# Editing an antibody against a MarR family regulator

The target is a MarR family transcriptional regulator from Pseudomonadota.

Target sequence: MFTVQRIYAYRPDPEQTAVFIDRLYPRGIRKEVFATALWLKDITPSANLRRWYHENPAEHFDGFVSRYHEELHGDTEQTAIRQLLELERQHGSILLLTAVKDPHHSHVSALEQFLGTSFEYRD

Starting antibody Fv, numbered sequentially along each chain: VH: QVQLKQSDAELVKPGASVKISCKASGYSSNDFVIHWVKQKPEQGLDWIGYIDLYDGNTKYNEKFKDKVTLTADKSSSTASMHLNSLTSEDSAVYFCKRYYGILEYWGQGTTLTVSS VL: DILMTQSHKFMSTSVGDRVSITCKASQDIIRLLAWYQQKPGRSPKVLIYSASKRYTGVPDRFTGSGSGTDFTLTISNVQSEDLTDYFCQQYLSLPLTFGVGTKLELK

All structures and binding outcomes here are computer predictions, not measurements.

## Light-chain I30->G

The prediction for light-chain I30->G is strongly unfavorable. In the parent, the best design so far, I30 rests against target L85. Glycine has no side chain to offer that leucine, a plausible reason the mutant cannot be placed reliably on the target.

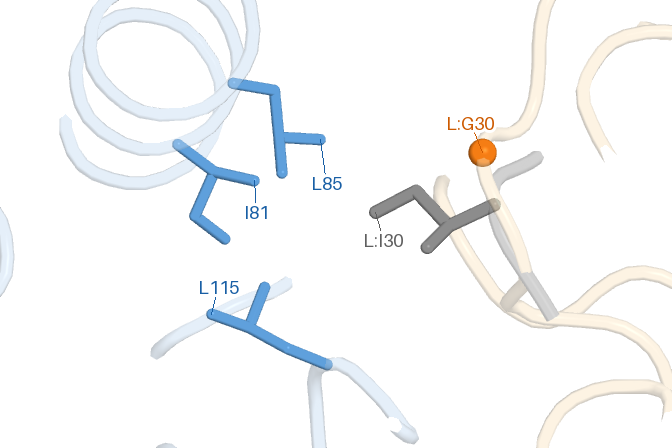
Light-chain I30->G near target I81, L85 and L115, with the old side chain gray, the new residue orange and target residues blue. Only one of the repeated predictions is pictured each time, with dashes for its possible hydrogen bonds; only those that persist from model to model count as bonds in the text.

## Light-chain L32->H

Against the parent, light-chain L32->H is predicted to make a much poorer binder. L32 nestles against target F114 and L115, and polar histidine probably suits that greasy patch badly. No dependable binding pose emerges, and leucine stays.

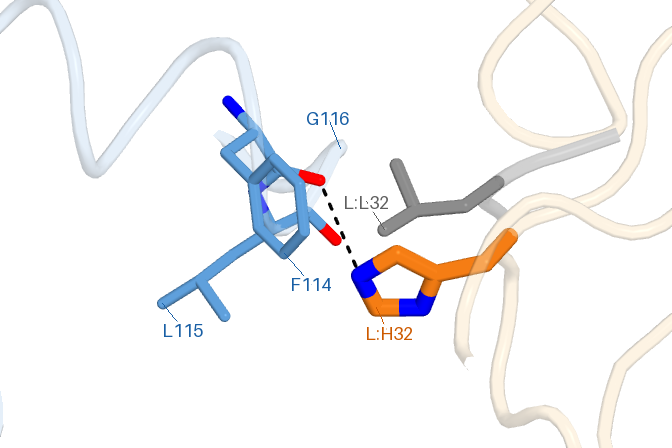
Light-chain L32->H beside target F114, L115 and G116.

## Heavy-chain V33->Q with light-chain R31->Y and L92->Y

Given heavy-chain V33->Q with light-chain R31->Y and L92->Y, the antibody is expected to bind far worse. In the parent, V33 lies against target E70, R31 grazes target L115 through T117, and the L92 backbone hydrogen-bonds to target H73 and Q78. Larger side chains might crowd the interface, but the mutant's pose is uncertain and no single edit can be blamed.

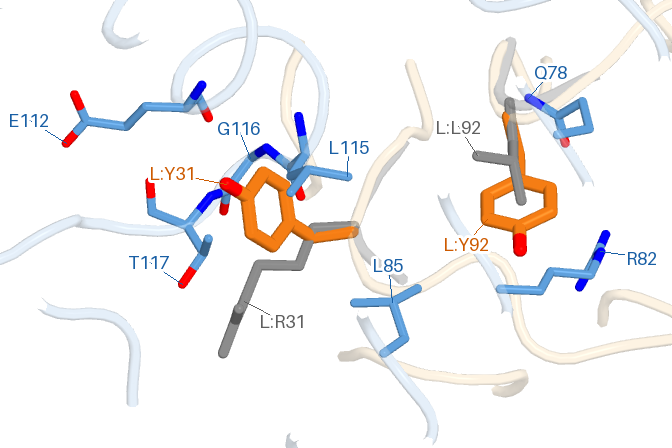
Light-chain L92->Y and R31->Y laid onto the parent's pose, near target Q78, R82, L85 and L115 through T117.

## Heavy-chain Y54->R, D55->S and Y100->W

Together, heavy-chain Y54->R, D55->S and Y100->W are computed to be unfavorable. The parent sets Y54 against target W52 and Y100 against target D62, while D55 forms a salt bridge with target R67. Removing an acid and adding a positive charge near that arginine could hurt, though without a trustworthy pose this is conjecture. The edits are dropped.

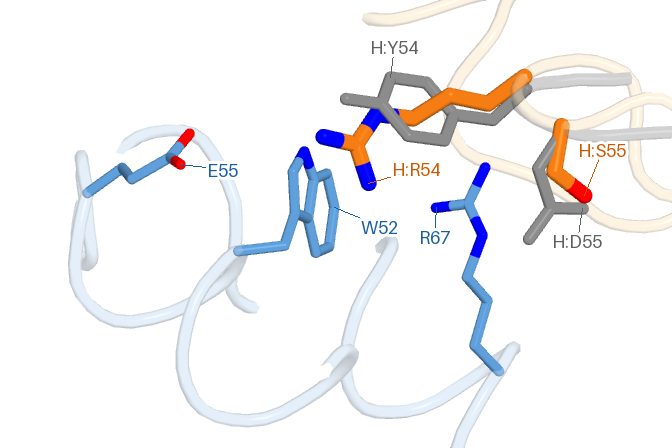
Heavy-chain Y54->R and D55->S with target W52, E55 and R67.

## Light-chain L96->F

Light-chain L96->F leaves a poorer predicted binder than the parent. Leucine only brushes target H73, whereas phenylalanine presses against it, and hydrogen bonds appear elsewhere to target S66, R67 and Q78. These gains do not explain the decline: a busier interface need not fare better.

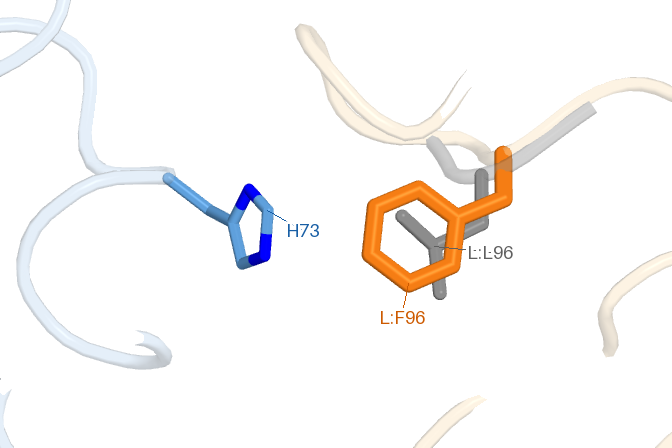
Light-chain L96->F next to target H73.

## Light-chain L96->Y

With light-chain L96->Y, binding is expected to be much weaker. Leucine's faint contact with target H73 gives way to no convincing pose at all. Since both aromatic replacements lose, this position may have little room for a ring, and it keeps its leucine.

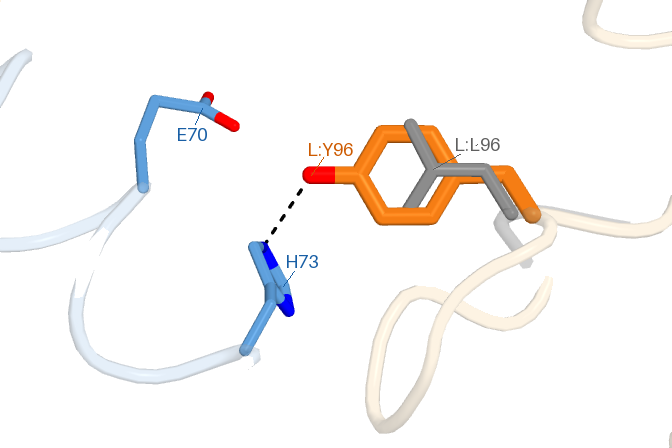
Light-chain L96->Y near target E70 and H73.

## Heavy-chain D55->Y

Heavy-chain D55->Y has essentially no predicted effect, so the parent stands. The salt bridge to target R67 is exchanged for a glancing contact with target W52, and heavy-chain Y54 stops packing against that tryptophan. New backbone hydrogen bonds, from heavy-chain D31 and Y99 to target R67 and S66 respectively, may compensate.

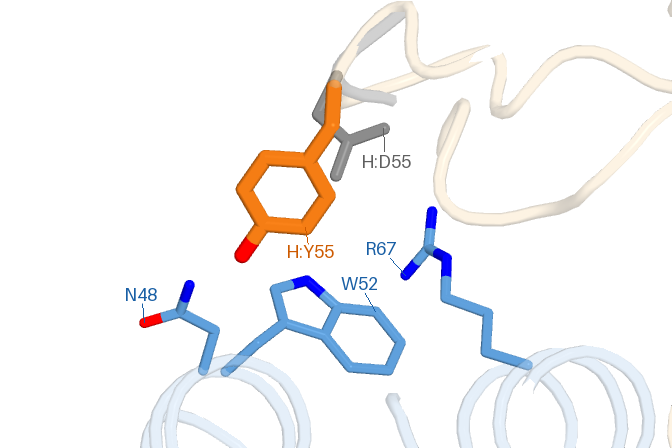
Heavy-chain D55->Y with target N48, W52 and R67.

## Heavy-chain Y99->R

Heavy-chain Y99->R is predicted to make a better binder, and this mutant becomes the parent. In CDR-H3, tyrosine skims target S66 and E70, while arginine skims S66 and H69. Light-chain L92 also loses its backbone hydrogen bond to target Q78. A positive charge may suit this helix and its acidic residues, but the contacts do not account for the gain.

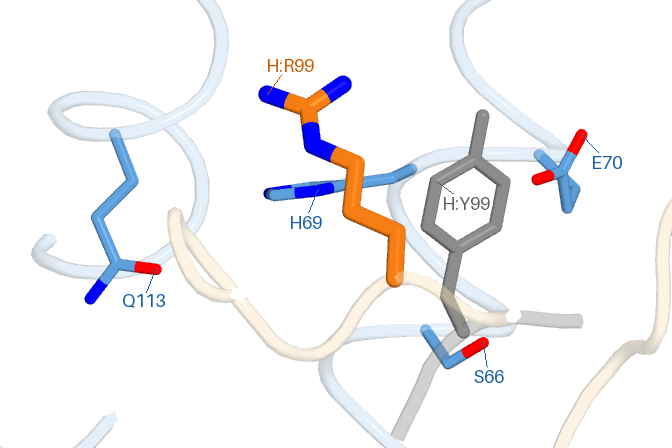
Heavy-chain Y99->R among target S66, H69, E70 and Q113.

## Light-chain R31->F

If the antibody is given light-chain R31->F, it is expected to bind far worse. R31 lightly touches target L85, E88 and T117 in the current parent, and the mutant has no reliable pose. Phenylalanine may lack a polar group needed near E88 and T117. The edit is discarded.

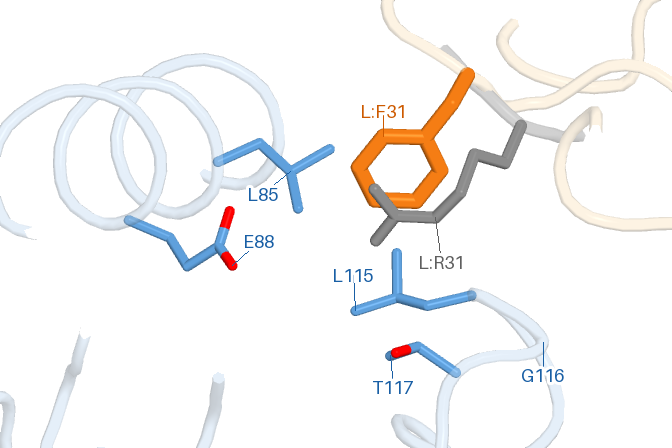
Light-chain R31->F near target L85, E88 and L115 through T117.

## Heavy-chain Y54->I

Heavy-chain Y54->I comes out about neutral in the predictions and is not kept. Tyrosine leans on target W52, whereas isoleucine leans on target R67, and light-chain L92 regains its backbone bond to target Q78. One packing arrangement seems about as useful as the other.

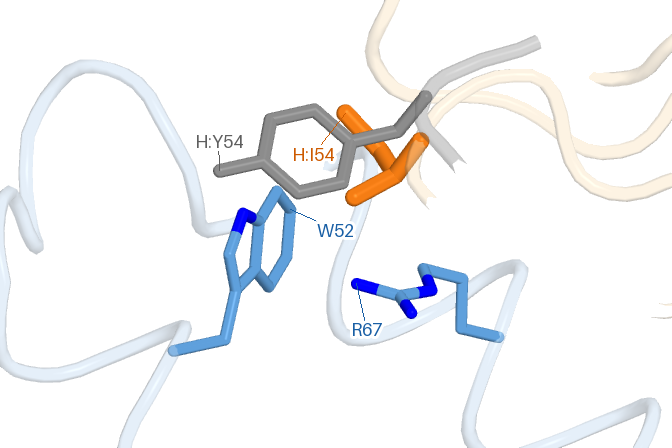
Heavy-chain Y54->I with target W52 and R67.

## Light-chain I30->F

Compared with the parent, light-chain I30->F gives a better predicted binder and is carried forward. In CDR-L1, isoleucine covers target R82 and L85, while phenylalanine reaches along the helix to L85 and R89. Nearby, light-chain D28 trades a backbone hydrogen bond to target R82 for a salt bridge with R89, though it also approaches the like-charged E86. Taken with the glycine result, this suggests that position 30 rewards hydrophobic bulk.

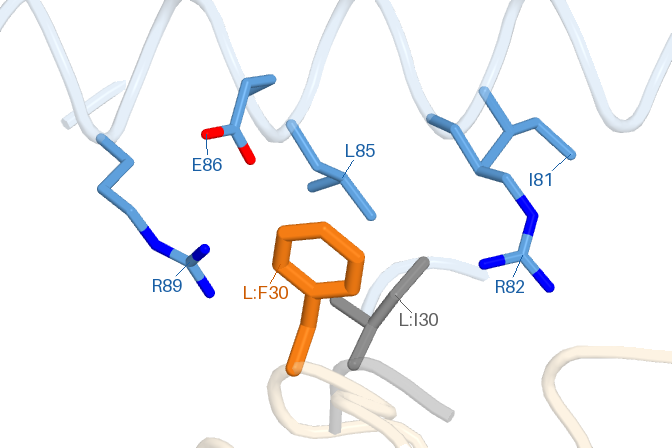
Light-chain I30->F alongside target I81, R82, L85, E86 and R89.

## Light-chain R31->Y

Given light-chain R31->Y alone, the antibody is expected to bind better, making this the new parent. Arginine had by now formed a salt bridge with target E88 and a hydrogen bond to target T117. Tyrosine hydrogen-bonds to E88 and fits against target L85, L115 and T117, while light-chain Y49 settles onto target G116.

A ring with a polar tip appears to suit this mixed surface. The hydroxyl may explain the contrast with phenylalanine, although that edit was made before light-chain F30 arrived. R31->Y also belonged to an earlier losing trio, so a failed combination does not rule out its members.

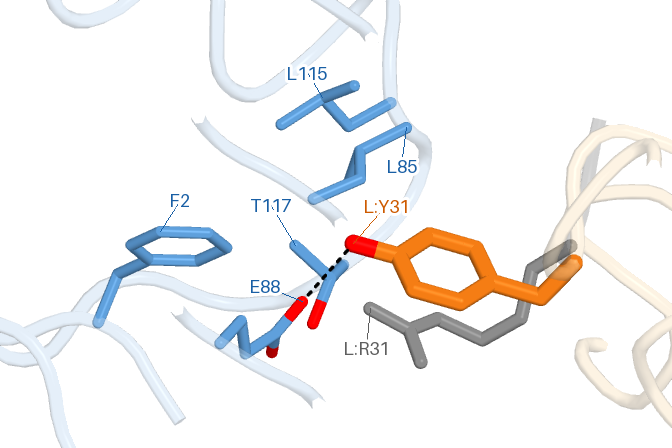
Light-chain R31->Y among target F2, L85, E88, L115 and T117.

## Light-chain Y31->K

Light-chain Y31->K is modelled as highly unfavorable. Lysine gives up the ring's packing and finds no lasting partner, even with target E88 nearby. Light-chain F30 and L32 gain some packing, but hydrogen bonds vanish between heavy-chain H35 and target E70, and between light-chain S50 and the target backbone at L115 and G116. Positive charge alone seems insufficient, and tyrosine stays.

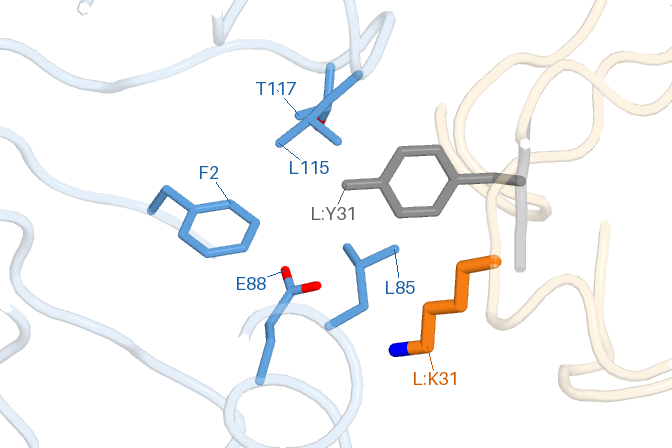
Light-chain Y31->K with target F2, L85, E88, L115 and T117.

## Heavy-chain I34->M, L53->T and G101->H

Against the parent, heavy-chain I34->M, L53->T and G101->H are predicted to yield a better binder, and all are kept. Positions 34 and 53 make no persistent target contact before or after. G101 only grazes target V65, H69 and Q113, whereas histidine sits against target D62 and hydrogen-bonds to it through both backbone and side chain.

Heavy-chain R99 gains a salt bridge to D62 and a hydrogen bond to its backbone, as heavy-chain Y100 loses its own hydrogen bond there. Heavy-chain V33 adds packing against target S66. Closer engagement of D62 is a plausible cause, but no mutant separates the three edits.

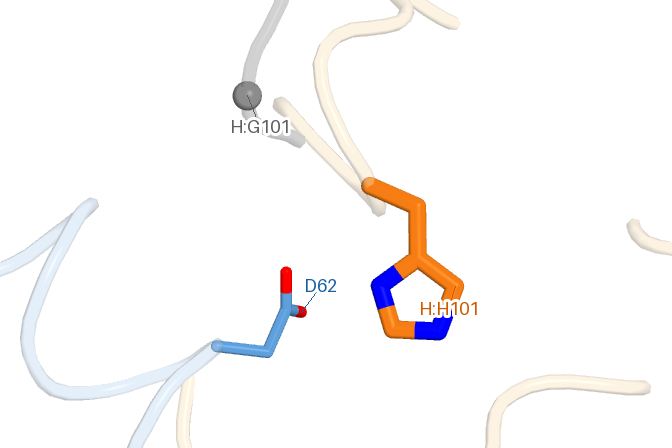
Heavy-chain G101->H at target D62, with the previous binder laid onto the new pose.

## The final design and what the target favors

The best design carries heavy-chain I34->M, L53->T, Y99->R and G101->H with light-chain I30->F and R31->Y. It is predicted to bind far better than the start, with a confidently modelled interface.

Final sequence: VH: QVQLKQSDAELVKPGASVKISCKASGYSSNDFVMHWVKQKPEQGLDWIGYIDTYDGNTKYNEKFKDKVTLTADKSSSTASMHLNSLTSEDSAVYFCKRRYHILEYWGQGTTLTVSS VL: DILMTQSHKFMSTSVGDRVSITCKASQDIFYLLAWYQQKPGRSPKVLIYSASKRYTGVPDRFTGSGSGTDFTLTISNVQSEDLTDYFCQQYLSLPLTFGVGTKLELK

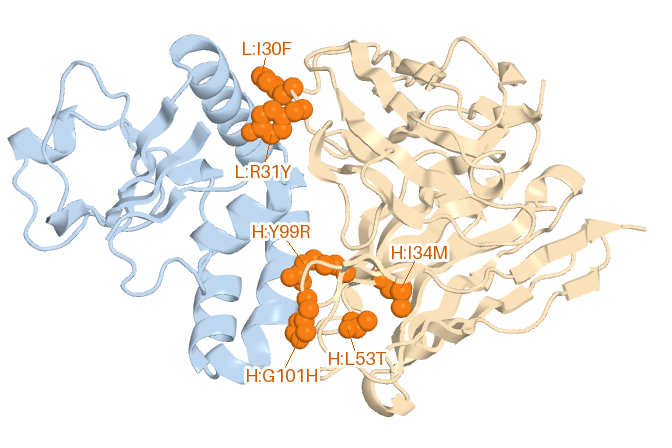
The final complex, with the target pale blue, the binder pale orange and side chains that differ from the start as orange spheres.

On the light chain, the predictions favor covering the target's hydrophobic surface around L85 and L115. That means a large nonpolar side chain at 30, leucine at 32, and at 31 a tyrosine that can also hydrogen-bond to target E88.

On the heavy chain, they favor positive charge and hydrogen-bond donors around target D62, supplied by R98, R99 and H101. Heavy-chain V33, H35 and Y50 hold target E70, while D52 and D55 pair with target R67. There is some latitude here, since isoleucine at 54 or tyrosine at 55 changes little.

The clearest things to avoid are on the light chain: glycine at 30, lysine or phenylalanine at 31, histidine at 32, and phenylalanine or tyrosine at 96.